Substitutions in a minibinder against a MerR DNA binding domain-containing protein

Target, a transcription regulator MerR DNA binding domain-containing protein from Lactobacillaceae (possibly a single domain of it): MNWVLYIKALRRAGMSIESLIDFVKLYREPENTKAARKSLLMEQKKRLEAQQQEIQKSLNYLNFKIEHFDDHMLTFENEKLSYRATVTK

Starting binder, 89 residues: HLGPKEEREKRRGLRMQAKLISQILSALEAKYDQAAAAGDGARMDALSALAKRLMYLPVDQWTAVANNRADPRAVIRILRRELRGVRAL

Backbone model:
Amino acid sequence: MNWVLYIKALRRAGMSIESLIDFVKLYREPENTKAARKSLLMEQKKRLEAQQQEIQKSLNYLNFKIEHFDDHMLTFENEKLSYRATVTK
Amino acid sequence: HLGPKEEREKRRGLRMQAKLISQILSALEAKYDQAAAAGDGARMDALSALAKRLMYLPVDQWTAVANNRADPRAVIRILRRELRGVRAL
Repeated sequence: MNWVLYIKALRRAGMSIESLIDFVKLYREPENTKAARKSLLMEQKKRLEAQQQEIQKSLNYLNFKIEHFDDHMLTFENEKLSYRATVTK
Repeated sequence: HLGPKEEREKRRGLRMQAKLISQILSALEAKYDQAAAAGDGARMDALSALAKRLMYLPVDQWTAVANNRADPRAVIRILRRELRGVRAL
């Protein structure tokens, strides 16, 4: 096993140092801990999926604001520009 | 045996251990990438073996601190020494 590359991959997947310690602890055990090690990865996958859902909600909001930006911004900016021109005169 | 104040100090020590382990792993990765760019296979193998050792030792140290069998400050000093050593490679 190439430990540098293996640990790098797990850290890129967002595993905390605590989870990495648990993973290595299971790997060192004399019995087969493949199922338990898989469970640690599945827990991290679930955390990433929850984050993805929150990012998707934020993207949906931004997409809506961007799609309607000119309608909202143009109306608001036109009123603001007219007010500024009146006051500065 | 431990009261609330000692439990907070233990948790703080474990967080510092995690930070130092993360820095050691990042430093090892950087040295490994340098060796790979130089085509130095022997150095890549040495760094991979070192990464294994540095993951096995922190697992024992983490467990000892978590079970109140080691002083977090002593473990932190060891980890700081290891970090300096990796950076000097």

The site was a mostly helical surface where the target's nonpolar Trp3, Val4, Leu5, Ile7, Ile17, Leu20, Ile21 and Val24 lay among its basic Lys8, Arg11, Lys25 and Arg28. The binder met it with its first two helices. All structures and outcomes here came from computing and comparing predicted complexes, and none was measured. Each variant carried substitutions in the binder and was compared with its parent, the best design up to that point.

The first variant combined p.Lys52Asp and p.Asp60Tyr in helix 2, where Lys52 had rested against target Trp3 and Asp60 had formed a salt bridge with target Arg28. The pair was likely a large setback. The binder could no longer be placed reliably, perhaps because Asp was too short to cover the indole ring, or because Tyr lacked the charge to pair with arginine.

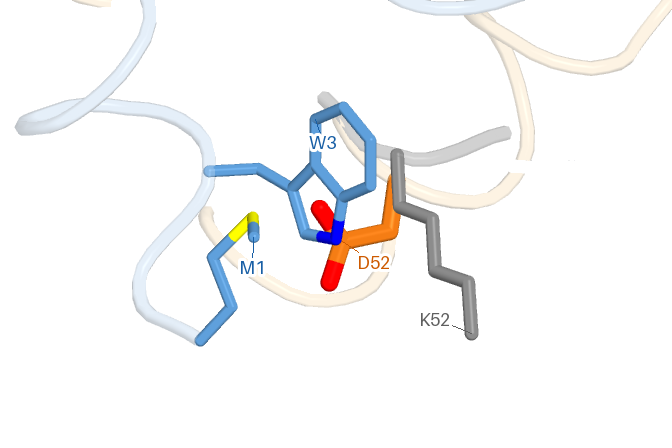
Binder p.Lys52Asp near target Met1 and Trp3, overlaid on the parent's pose, with the old side chain gray, the new one orange and target residues blue. Throughout, dashed lines are the polar contacts of just the one model drawn; some don't hold up in repeat predictions, and the text doesn't count them.

Next, p.Lys52Gln altered the same neighbour of target Trp3, while p.Met55Glu replaced a helix 2 residue nestled against target Ile7, Leu20 and Val24. The modelled complex appeared far less stable than the parent's. No dependable arrangement emerged, and the cost of burying a carboxylate among nonpolar side chains was a plausible cause.

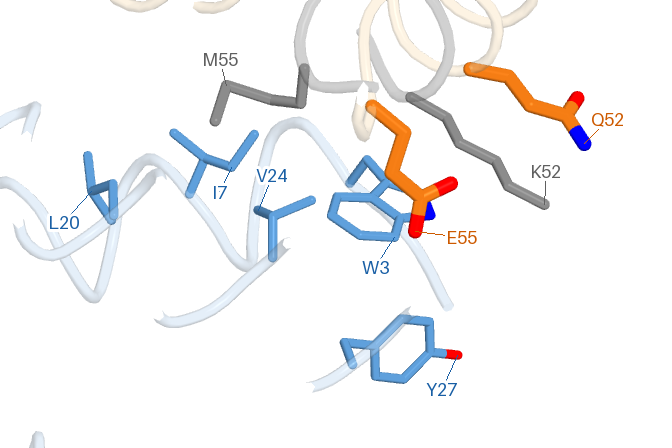
Binder p.Met55Glu and p.Lys52Gln on the parent's pose, with target Trp3, Ile7, Leu20, Val24 and Tyr27.

Substitutions p.Glu29Arg and p.Trp62Met involved both helices. Glu29 had been salt-bridged to target Lys8, and Trp62 had lain against target Glu18 and Ile21. Predicted affinity fell sharply, and the binding geometry became uncertain. Arg may have been repelled by the basic surface, while Met offered less packing area than Trp.

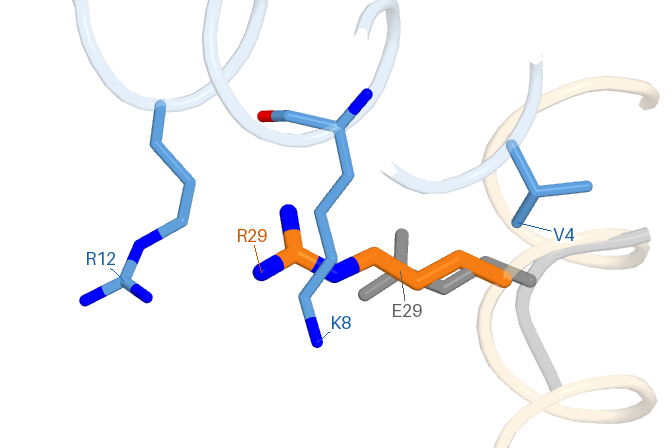
Binder p.Glu29Arg on the parent's pose, with target Val4, Lys8 and Arg12.

In helix 1, p.Tyr32Arg replaced a residue that had hydrogen-bonded to target Asn2 and covered target Val4 and Leu5. It came with p.Met55Gln, at the position facing target Ile7, Leu20 and Val24. Together they were likely a major setback. The contacts could not be trusted, but both changes put polar groups against nonpolar patches, a probable mismatch.

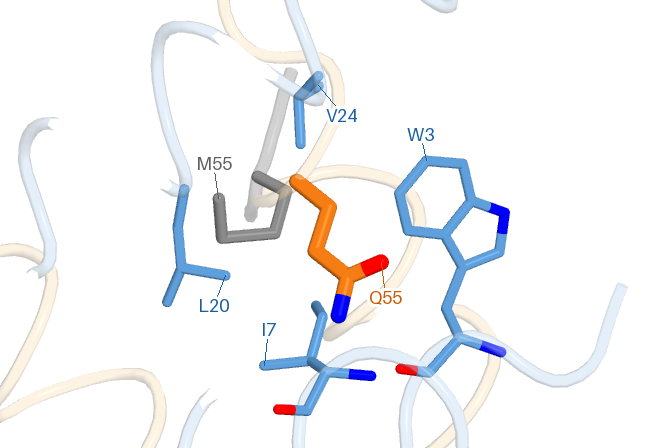
Binder p.Met55Gln on the parent's pose, with target Trp3, Ile7, Leu20 and Val24.

Another variant joined p.Glu29Leu, at the partner of target Lys8, with p.Leu47Asn, at a helix 2 residue that had only grazed target Val4. The computed complex appeared less stable than the parent's. Leu29 packed against target Val4 and Lys8 without the salt bridge, Asn47 remained marginal, and binder Ala51 lost touch with target Trp3. Leu may have added too little packing to repay the lost charge pair, or Asn may have weakened its helix.

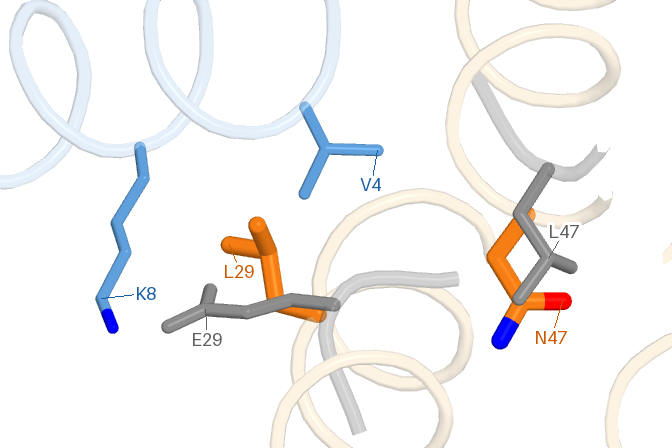
Binder p.Glu29Leu and p.Leu47Asn with target Val4 and Lys8.

Then p.Leu25Trp was paired with p.Val59Gln. Leu25 in helix 1 had contacted target Ile7 and Arg11, and Val59 in helix 2 had contacted target Ile21, Val24 and Lys25. Expected affinity dropped steeply, and the binder found no well-defined position. Crowding by the indole or an amide on a largely nonpolar patch could each have been responsible.

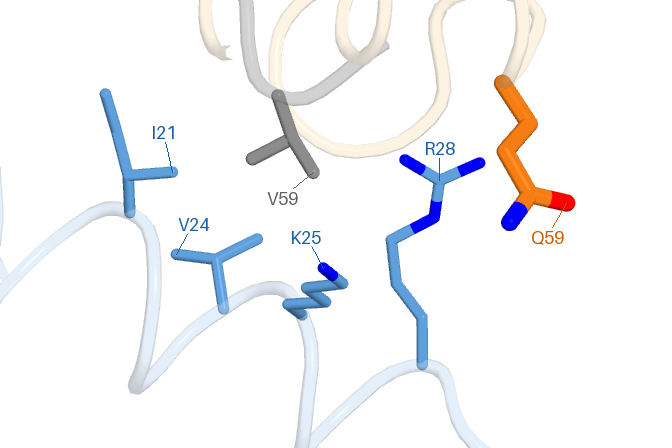
Binder p.Val59Gln on the parent's pose, with target Ile21, Val24, Lys25 and Arg28.

Both p.Asp33Glu and p.Ser48Arg lengthened a side chain. Asp33 in helix 1 had just brushed target Lys8, while Ser48 in helix 2 had hydrogen-bonded to target Asn2 and the backbone of target Trp3. The combination was likely a severe setback. Its placement was unresolved, possibly because arginine could not fit where serine had approached the target's backbone.

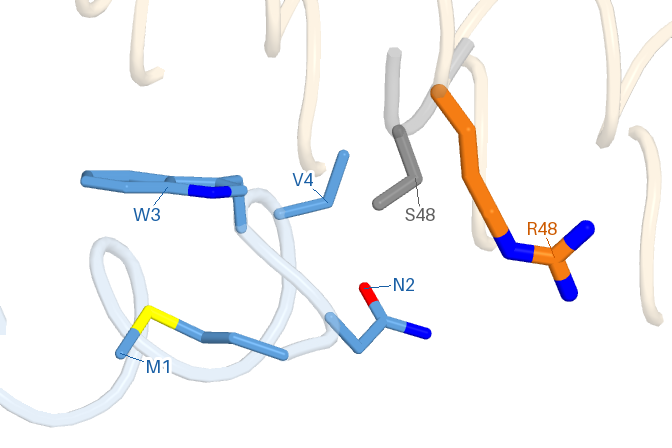
Binder p.Ser48Arg on the parent's pose, with target Met1, Asn2, Trp3 and Val4.

The substitutions p.Ala18Leu and p.Ile21Leu changed helix 1 residues that had both sat against target Ile17. Carrying them, the complex was predicted to be much less stable than the parent's. No reliable contacts could be assigned. Since both residues stayed nonpolar, size or shape seemed the likelier problem.

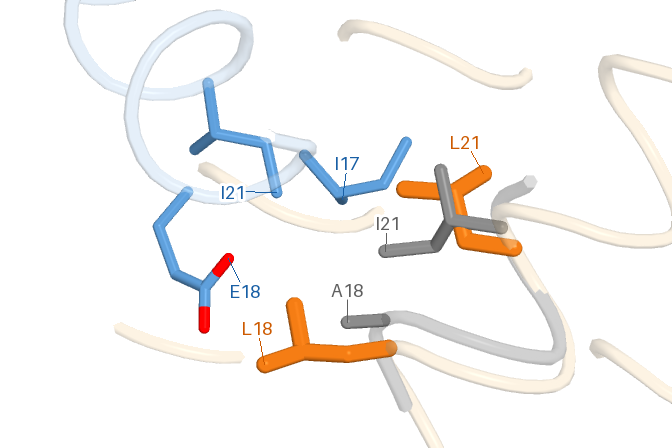
Binder p.Ala18Leu and p.Ile21Leu with target Ile17, Glu18 and Ile21.

In helix 2, p.Val59Met and p.Trp62Asn replaced the valine that had touched target Ile21, Val24 and Lys25 and the ring that had covered target Glu18 and Ile21. Predicted affinity fell. Met59 lay against target Lys25 and Arg28, and Asn62 made no lasting contact. Binder Met55 and Pro58 picked up target Ile21, but binder Ser22 left target Ile17, and binder Tyr56 lost target Trp3 and its backbone hydrogen bond to target Arg28. The interface seemed to have shifted into a poorer fit.

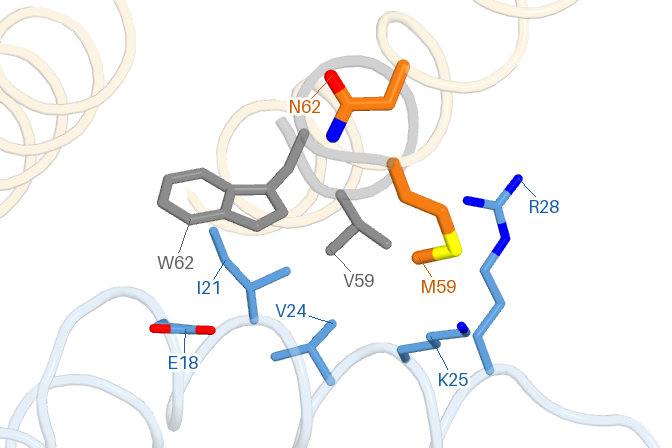
Binder p.Val59Met and p.Trp62Asn with target Glu18, Ile21, Val24, Lys25 and Arg28.

Two tyrosines were exchanged in p.Tyr32Ile and p.Tyr56Asp. Tyr32 had engaged target Asn2, Val4 and Leu5, and Tyr56 in helix 2 had packed against target Trp3, Val24 and Arg28. This was likely a large setback, with no trustworthy geometry for the complex. The smaller side chains probably could not replace the rings' broad packing.

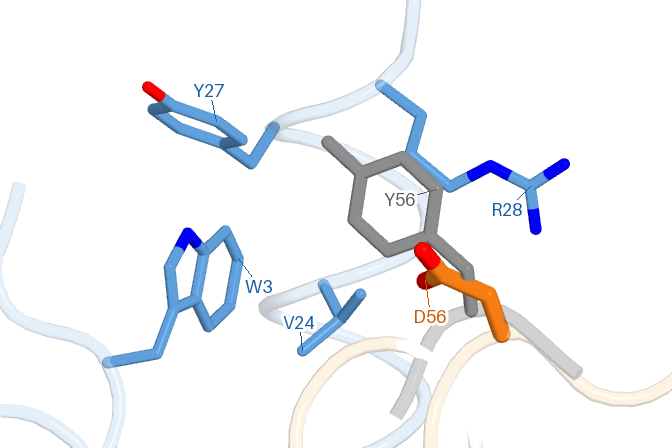
Binder p.Tyr56Asp on the parent's pose, with target Trp3, Val24, Tyr27 and Arg28.

With p.Tyr32Leu and p.Asp60Phe, nonpolar residues replaced the hydrogen-bond partner of target Asn2 and the salt-bridge partner of target Arg28. The modelled complex looked far less stable than the parent's, and the binder's orientation was unclear. Hydrophobicity apparently did not make up for the polar bonds, though neither substitution was tested alone.

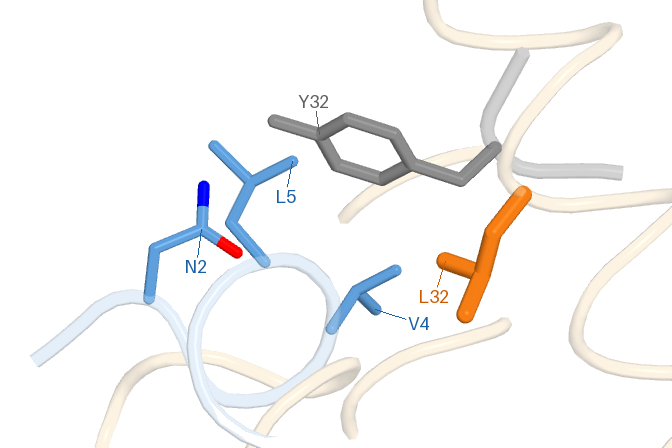
Binder p.Tyr32Leu on the parent's pose, with target Asn2, Val4 and Leu5.

The next pair was p.Ser22Asp and p.Lys52Leu. Ser22 in helix 1 had hydrogen-bonded to target Arg11 and touched target Ile17, while Lys52 had lain on target Trp3. Computed affinity fell far below the parent's. Asp22 formed a salt bridge with target Arg11 but left target Ile17, and Leu52 kept the tryptophan contact. Binder Leu25 and Ser26 both lost target Arg11, and binder Ser48 lost its bond to target Asn2. The new charge pair may have cost more in surrounding fit than it supplied.

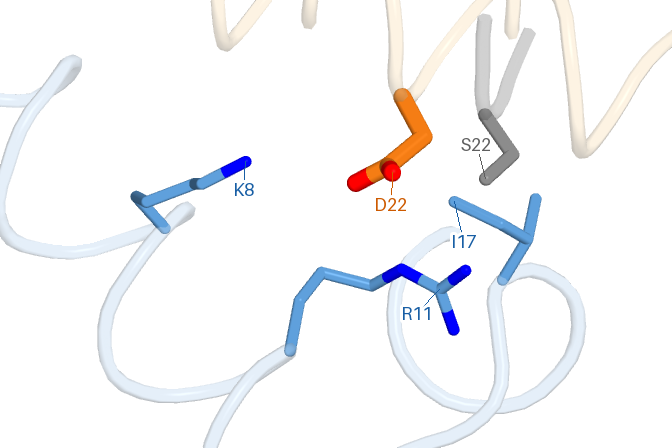
Binder p.Ser22Asp with target Lys8, Arg11 and Ile17.

The substitution p.Tyr56Phe removed the hydroxyl from the ring lying against target Trp3, Val24 and Arg28, and p.Pro72Ala changed a helix 3 residue with no persistent target contact. They were likely a major setback. Phe56 kept target Val24 and Arg28 but lost target Trp3 and the backbone hydrogen bond, while Ala72 stayed off the interface. Binder Val59 also lost target Val24, and binder Trp62 lost target Glu18. The hydroxyl may have helped seat helix 2, although an effect of the proline on the fold could not be excluded.

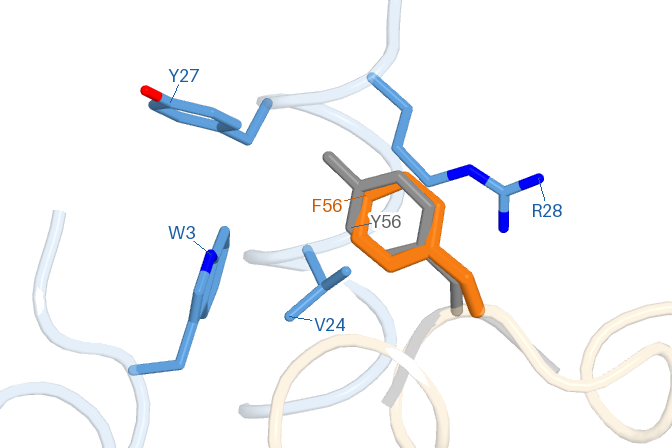
Binder p.Tyr56Phe with target Trp3, Val24, Tyr27 and Arg28.

Larger aromatic residues came with p.Tyr32Trp, at the contact with target Asn2, Val4 and Leu5, and p.Leu47Phe, at the fringe of target Val4. The predicted complex appeared much less stable than the parent's. Trp32 touched the same residues but made no hydrogen bond to target Asn2, and Phe47 stayed peripheral. That bond may have mattered, but the contacts hardly explained so large a drop.

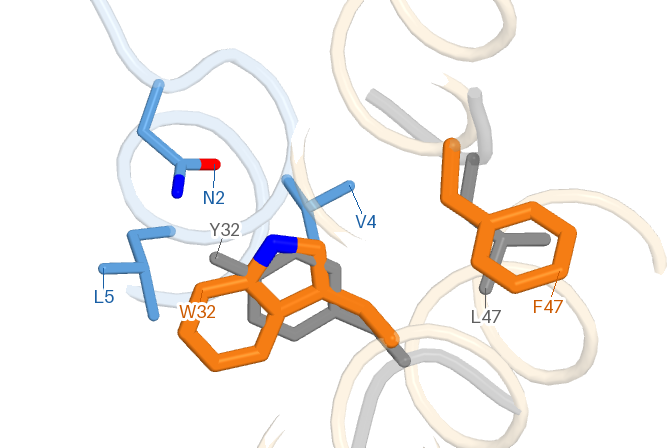
Binder p.Tyr32Trp and p.Leu47Phe with target Asn2, Val4 and Leu5.

In another variant, p.Glu29Phe replaced the salt-bridge partner of target Lys8, and p.Leu57Lys changed a helix 2 residue without a regular target contact. Predicted affinity rose, and this variant became the parent, with both substitutions carried forward. Phe29 spread across target Val4, Ile7, Lys8 and Arg11, while Lys57 stayed unengaged. Target Arg11 lost its packing with binder Leu25, its hydrogen bond to binder Ser26 and its backbone hydrogen bond with binder Ser22. The ring reached more of the target than Leu had, which plausibly outweighed these losses, though Lys57 may have contributed indirectly.

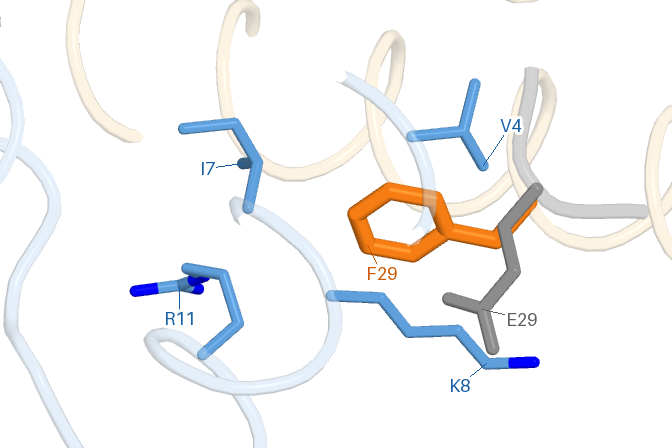
Binder p.Glu29Phe with target Val4, Ile7, Lys8 and Arg11.

On this parent, p.Ser26Glu in helix 1 and p.Pro58Phe in helix 2 changed residues that had no sustained contact with the target. The pair was likely an improvement, and both were kept. Glu26 formed a salt bridge with target Arg12, and Phe58 only skimmed target Ile21. Binder Val59 gained target Arg28, while binder Ser48 lost its bond to target Asn2. The added charge pair was a reasonable explanation, but removing a helical proline could also have helped.

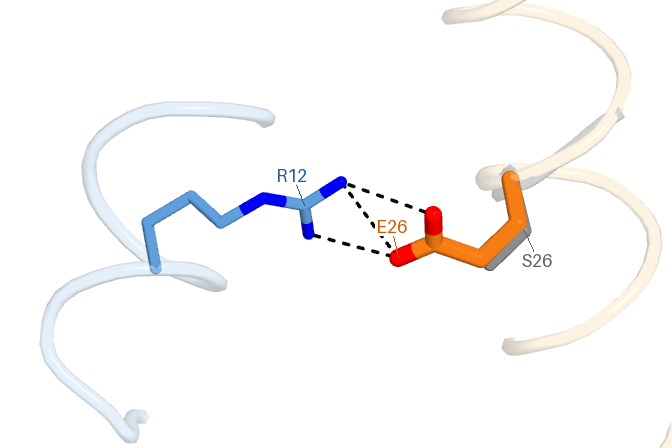
Binder p.Ser26Glu with target Arg12.

The best design overall carried p.Ser26Glu, p.Glu29Phe, p.Leu57Lys and p.Pro58Phe, and was predicted to bind far better than the starting binder. In its confidently modelled interface, binder Phe29 lay against target Ile7, Lys8 and Arg11, and binder Asp33 formed a salt bridge with target Lys8.

Final binder: HLGPKEEREKRRGLRMQAKLISQILEALFAKYDQAAAAGDGARMDALSALAKRLMYKFVDQWTAVANNRADPRAVIRILRRELRGVRAL

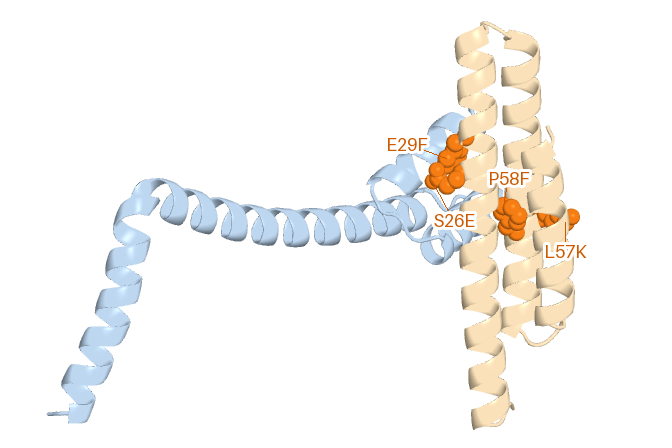
The whole final complex, with the target pale blue, the binder pale orange and side chains that differ from the start as orange spheres.

The predictions favored a binder with a closely fitted nonpolar face: Ala18 and Ile21 against target Ile17, Leu25 and an aromatic Phe29 against target Ile7, and Met55, Val59 and Trp62 along target Leu20, Ile21 and Val24. They favored keeping tyrosine at binder positions 32 and 56, small hydrogen-bonding serines at 22 and 48, and Lys52 over target Trp3. Acidic residues at binder positions 26, 33 and 60 matched target Arg12, Lys8 and Arg28, respectively. The predictions went against variants with polar residues at binder positions 55 or 59, smaller residues at 62, extra bulk at 18, 25 or 48, Asp at 22, Arg at 29, or an aromatic ring at 60. Because every substitution came with a partner, each of these preferences remained an inference.